Engineer: The target is an HTH asnC-type domain-containing protein from the TACK group: MVETLDRKLLAKLLENSRTPIYKMAEELGVTRQTLSKKLKKLEKEYSLKYTVLPDLKKLGLNLKAYVLLSITSSDEARRKVETKIRKMKEIAQAHYIYGRFDMLLEVLVKDRDELSKLIDVLHETEGVQETETYIVREEVKYKPMDPLLKAMKDRKK

The starting nanobody, numbered sequentially along its chain, is: QVQLVESGGGLVQAGGTLKLSCAASGSTSNINAMAWYRQAPGKQRELVASIRSSGSTKYADSVKGRFTISKDNAENTLYLRMNSLKPEDTAVYYCKARDMTPYRARNYWGQGTQVTVSS

Analyst: Nothing here rests on measurement; every structure and effect is a prediction.

Engineer: With P102E in the nanobody's CDR3, is binding tightened or loosened?

Analyst: Tightened, the prediction says. Proline has no steady contact, whereas glutamate forms a salt bridge with target R112, so pairing opposite charges probably explains the gain. P102E is carried forward.

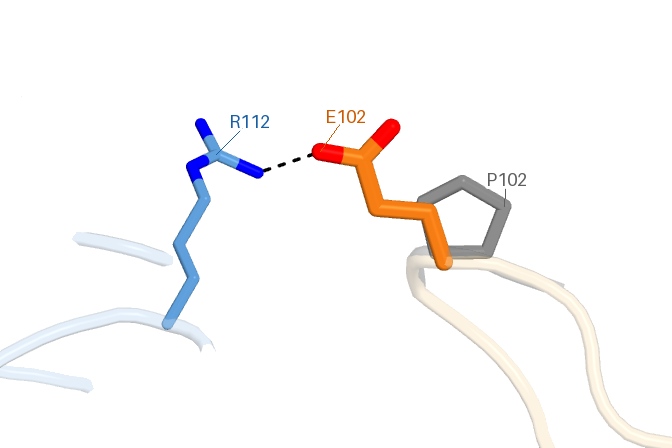
P102E beside target R112, with the old side chain gray, the new one orange and target residues blue. Each close-up shows one of several predicted models, with close polar atoms joined by dashes; some don't hold up in repeat predictions, and the text doesn't count them.

Engineer: What's the verdict on A33Y in CDR1?

Analyst: Favourable: predicted binding improves, and the mutation stays. The contacts don't explain why. Neither side chain steadily touches the target, and the nanobody's framework Q44 stops packing against target E76.

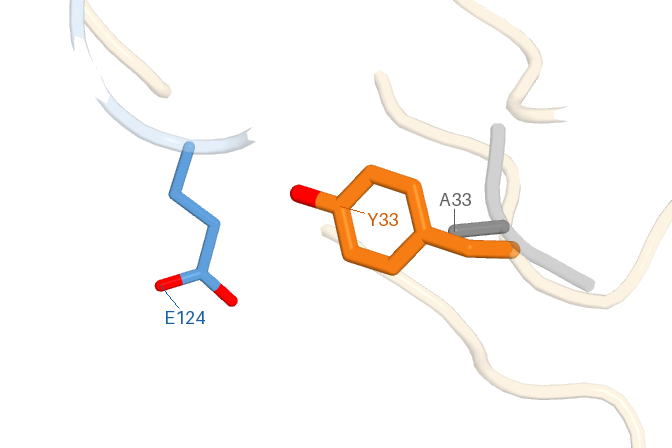
A33Y with target E124.

Engineer: Is binding gained or reduced with K96N/N107S in CDR3?

Analyst: Greatly reduced in the prediction, with no reliable pose. K96 had hydrogen-bonded to the backbone of target H123, while N107 bonded to target H123, V128 and Q129. Shorter side chains may fail to sustain that network, but neither mutation can be blamed alone.

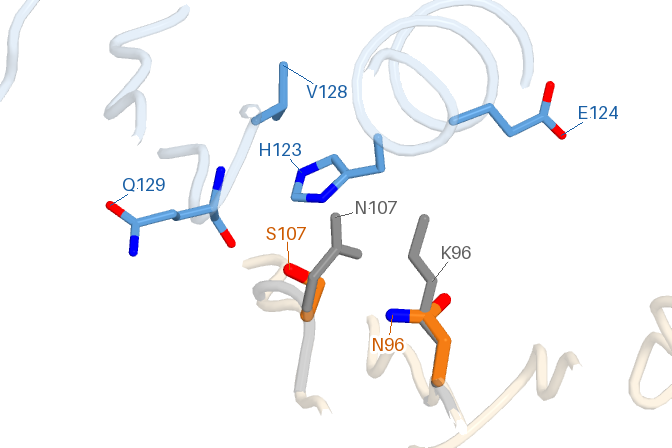
K96N/N107S overlaid on the earlier pose, with target H123, E124, V128 and Q129.

Engineer: Does R98K in CDR3 tighten or loosen binding?

Analyst: It loosens it sharply, by the look of the model, which finds no convincing placement. Arginine had formed a salt bridge with target D120 and rested against target H123. Lysine keeps the charge, so charge alone apparently isn't enough here.

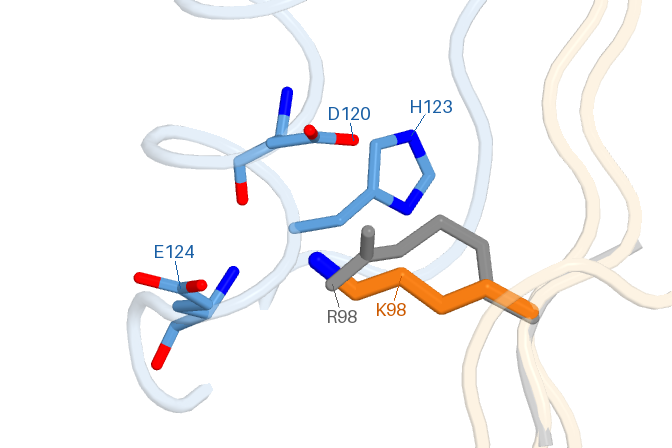
R98K overlaid on the earlier pose, with target D120, H123 and E124.

Engineer: What's the verdict on Y103F/R104E in CDR3?

Analyst: Unfavourable, with weaker predicted binding. The pose shifts, moving the backbone hydrogen bond of residue 103 from target T133 to I135. Residue 104 trades its salt bridge with target E132 for contact with target Y134. Charge reversal near an acidic residue is a plausible cause, though this pair doesn't isolate it.

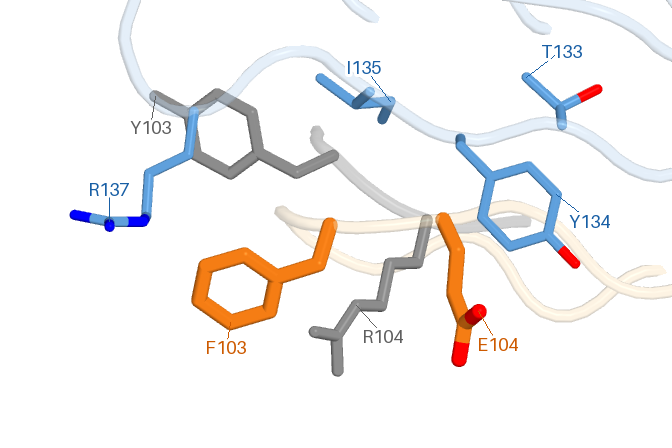
Y103F/R104E with target T133, Y134, I135 and R137, the old binder overlaid on the new pose.

Engineer: Is binding gained or reduced with A105V in CDR3?

Analyst: Reduced, as modelled. Alanine sits against target H123 and makes a backbone hydrogen bond with target T131. Valine, in a different pose, touches target I119 and T133 and bonds to the T133 backbone instead. The original site seems too tight for it.

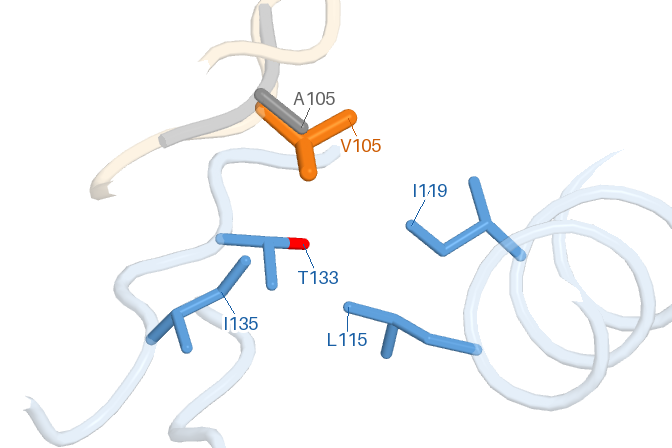
A105V with target L115, I119, T133 and I135, the old binder overlaid on the new pose.

Engineer: With R106Y in CDR3, is binding tightened or loosened?

Analyst: Much loosened, it is predicted. Arginine lies against target E130; tyrosine meets target E132 as the pose slides. The nanobody's Q44 loses its hydrogen bonds to target E76 and K80, and its R52 loses a salt bridge to target E124. Positive charge may help align CDR3 along this acidic strand.

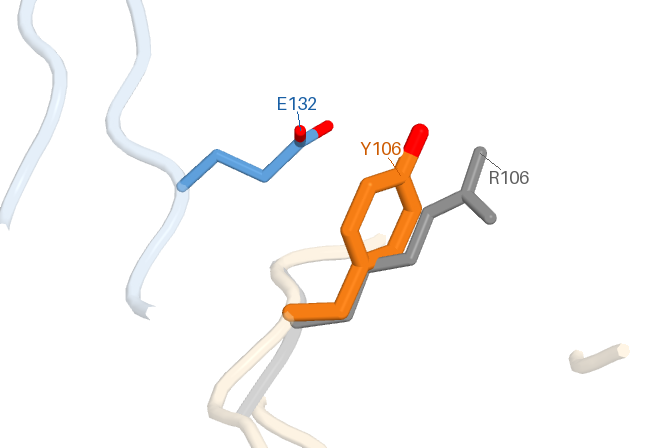
R106Y with target E132, the old binder overlaid on the new pose.

Engineer: What's the verdict on Y103Q?

Analyst: Neutral. Predicted binding is about the same, so tyrosine stays. Glutamine gives up contact with target I135 but keeps the backbone hydrogen bond to target T133, suggesting the ring is dispensable.

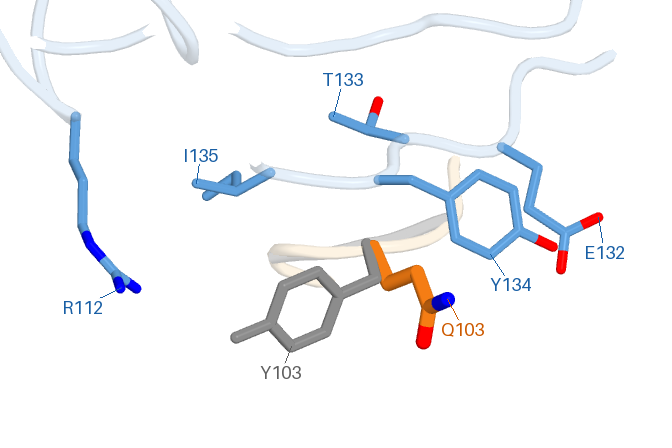
Y103Q with target R112, E132, T133, Y134 and I135.

Engineer: Is binding gained or reduced with A105L?

Analyst: Heavily reduced in the model, with no trustworthy pose. As with valine, extra bulk probably can't fit against target H123 while the backbone pairs with target T131.

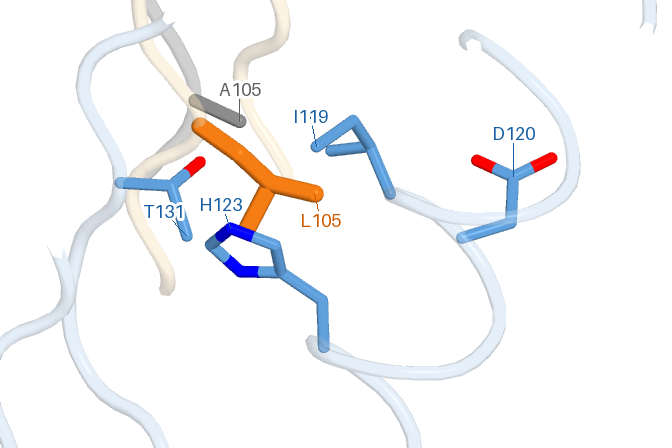
A105L overlaid on the earlier pose, with target I119, D120, H123 and T131.

Engineer: Does M100K/Y103F in CDR3 tighten or loosen binding?

Analyst: It tightens it, by the look of the prediction, and both mutations join the best design so far. Methionine merely rested against target S116 and I119. Lysine keeps the I119 contact, hydrogen-bonds to S116 and adds a salt bridge with target D120. Phenylalanine retains tyrosine's contacts. The new bonds suggest lysine is responsible, but the two mutations arrive together.

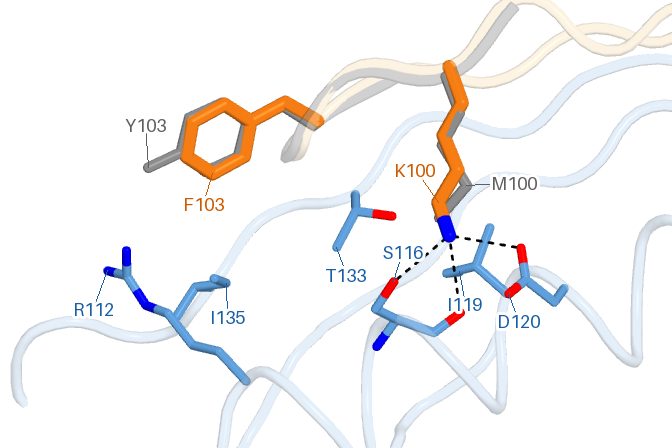
M100K/Y103F with target R112, S116, I119, D120, T133 and I135.

Engineer: What's the verdict on K100L?

Analyst: Strongly unfavourable, with much weaker computed binding. Leucine makes no lasting contact, and the nanobody's E102 and R104 lose their salt bridges to target R112 and E132. The site seems to suit a long, unbranched chain that reaches target I119, ideally with a positive tip for target D120.

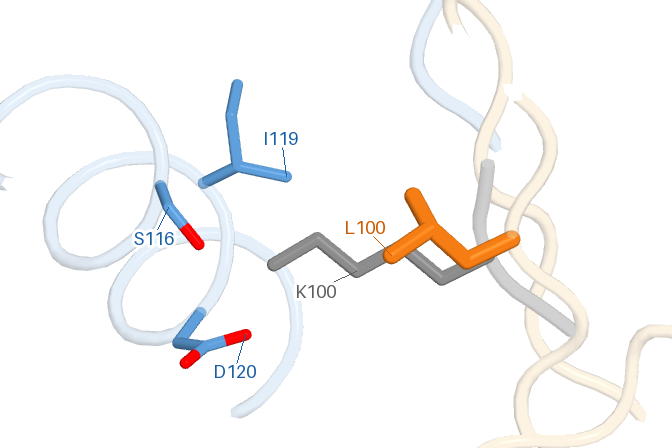
K100L with target S116, I119 and D120.

Engineer: Is binding gained or reduced with F103I?

Analyst: Reduced, in the prediction. The backbone bond to target T133 survives, but contact with target I135 goes, and the nanobody's E102 stops packing against target R112. Glutamine lost the I135 contact without evident cost, so isoleucine's branching near the backbone may be the trouble.

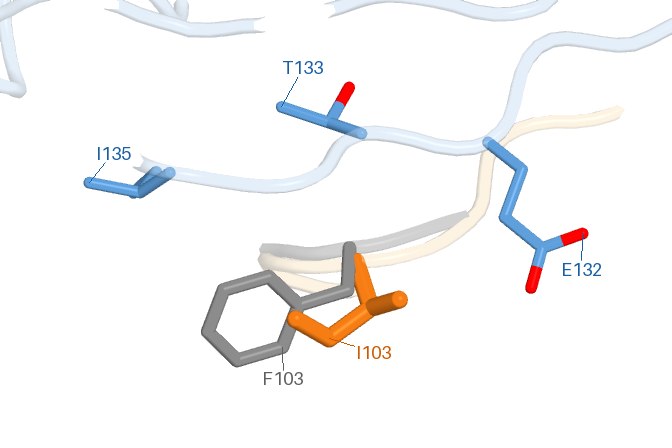
F103I with target E132, T133 and I135.

Engineer: With R98T, is binding tightened or loosened?

Analyst: Tightened, as modelled, and R98T is carried forward. Threonine gives up the salt bridge with target D120 but still touches target H123, and the nanobody's Y33 now lies against target E124. Unlike when R98K was tried, the nanobody has K100 pairing with D120, which may make a charge at 98 unnecessary.

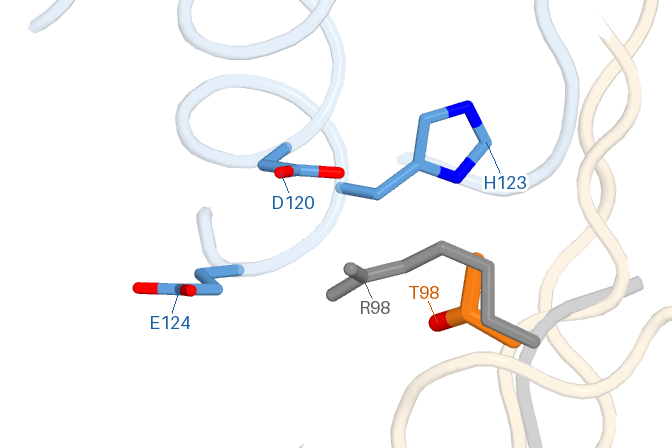
R98T with target D120, H123 and E124.

Engineer: What's the verdict on N107G?

Analyst: Very unfavourable: predicted binding falls a long way. Glycine keeps only the backbone bond to target Q129, losing the hydrogen bonds to target H123 and V128 and the packing against H123 and Q129. This single mutation points to the asparagine side chain as an anchor.

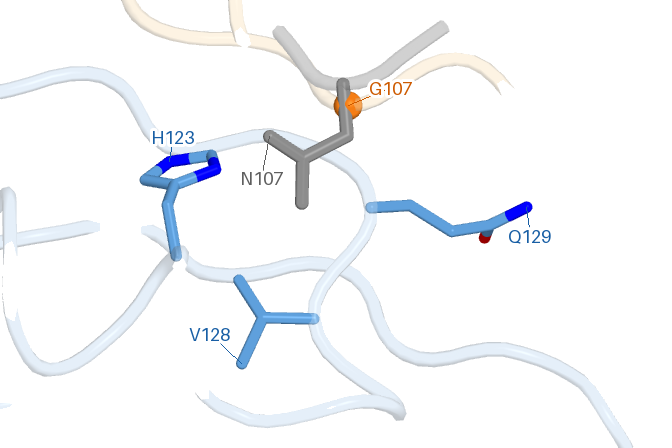
N107G with target H123, V128 and Q129.

Engineer: Is binding gained or reduced with R52Y/F103W, in CDR2 and CDR3?

Analyst: Neither; it's predicted to be roughly unchanged, and the pair isn't kept. Y52 replaces arginine's salt bridges to target D120 and E124 with packing against both and a hydrogen bond to E124. W103 keeps phenylalanine's contacts. Both may be tolerated, or their effects may cancel.

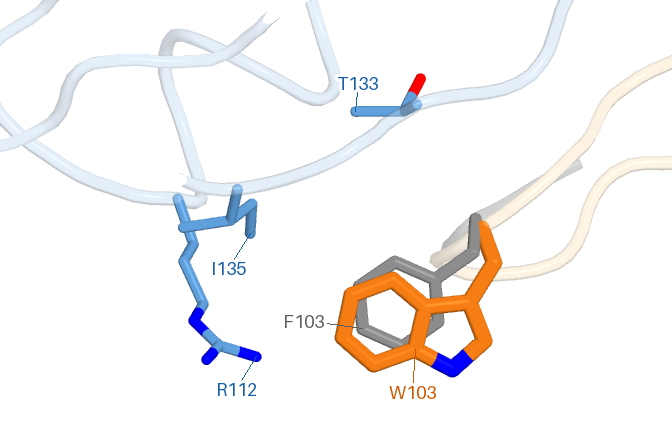
F103W with target R112, T133 and I135.

Engineer: Does R52S/R104L tighten or loosen binding?

Analyst: It loosens it greatly in the model, and the pose shifts. Serine only grazes target E124, giving up both salt bridges. R104 had paired with target E130, despite the like charge of target R100 nearby; leucine instead lies against target E132 and Y134. Losing positive charges opposite an acidic surface is a likely cause, but each mutation's share is unknown.

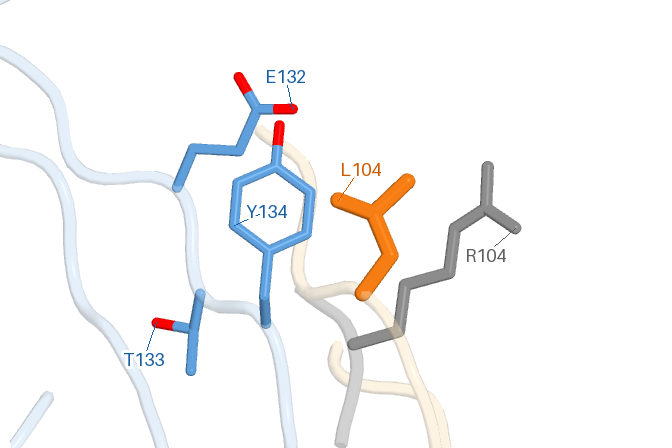
R104L with target E132, T133 and Y134, the old binder overlaid on the new pose.

Engineer: What's the verdict on Y33A/E102P?

Analyst: Unfavourable, with weaker predicted binding, so Y33 and E102 stay. Restoring the starting residues removes the contact with target E124 at 33 and the salt bridge with target R112 at 102. That agrees with their earlier, separate gains.

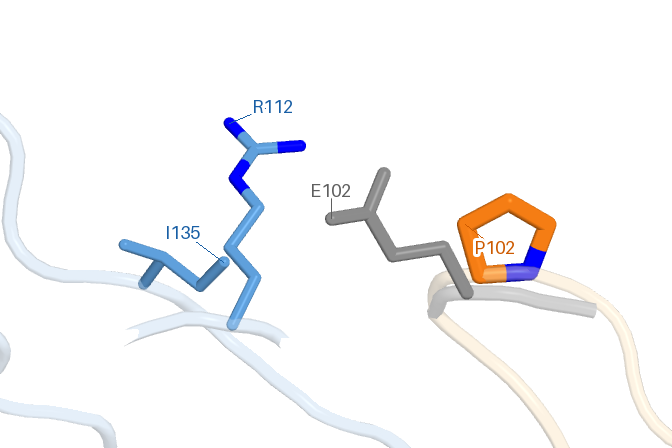
E102P with target R112 and I135.

Engineer: Which design comes out best overall?

Analyst: The one carrying A33Y/R98T/M100K/P102E/Y103F, predicted to bind far better than the start, with a confidently modelled interface: QVQLVESGGGLVQAGGTLKLSCAASGSTSNINYMAWYRQAPGKQRELVASIRSSGSTKYADSVKGRFTISKDNAENTLYLRMNSLKPEDTAVYYCKATDKTEFRARNYWGQGTQVTVSS

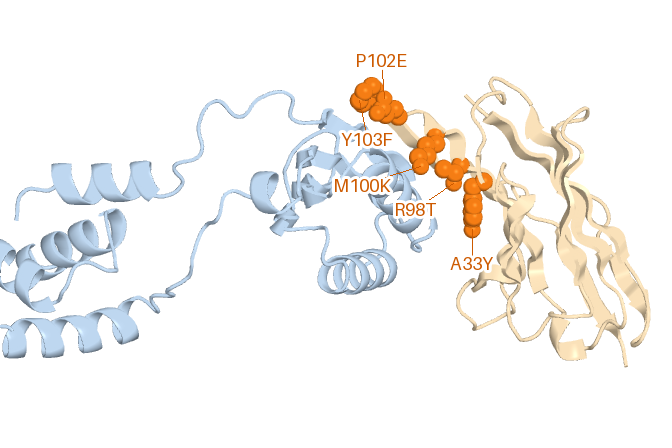
The whole final complex, with the target pale blue, the binder pale orange and side chains that differ from the start as orange spheres.

Engineer: What does this target want from a binder?

Analyst: The predictions favor a CDR3 whose backbone at 103, 105 and 107 pairs with target T133, T131 and Q129. They favor tiny alanine at 105 and asparagine at 107, both against target H123. Position 103 is more permissive, taking aromatic residues or glutamine.

They also favor matched charges: lysine at 100 for target D120, glutamate at 102 for target R112, and arginines at 104 and 106 along the acidic strand. With K100 present, threonine beats arginine at 98. The nanobody's Y33 and R52 face target E124, while its Q44, R45 and K96 add polar contacts whose individual worth is untested.

The predictions argue against bulk at 105, removing the side chain at 107, leucine at 100, isoleucine at 103 and tyrosine at 106. Lysine is no safe substitute for arginine at 98, and the variants that replace R104 also fare worse, though always alongside a second mutation.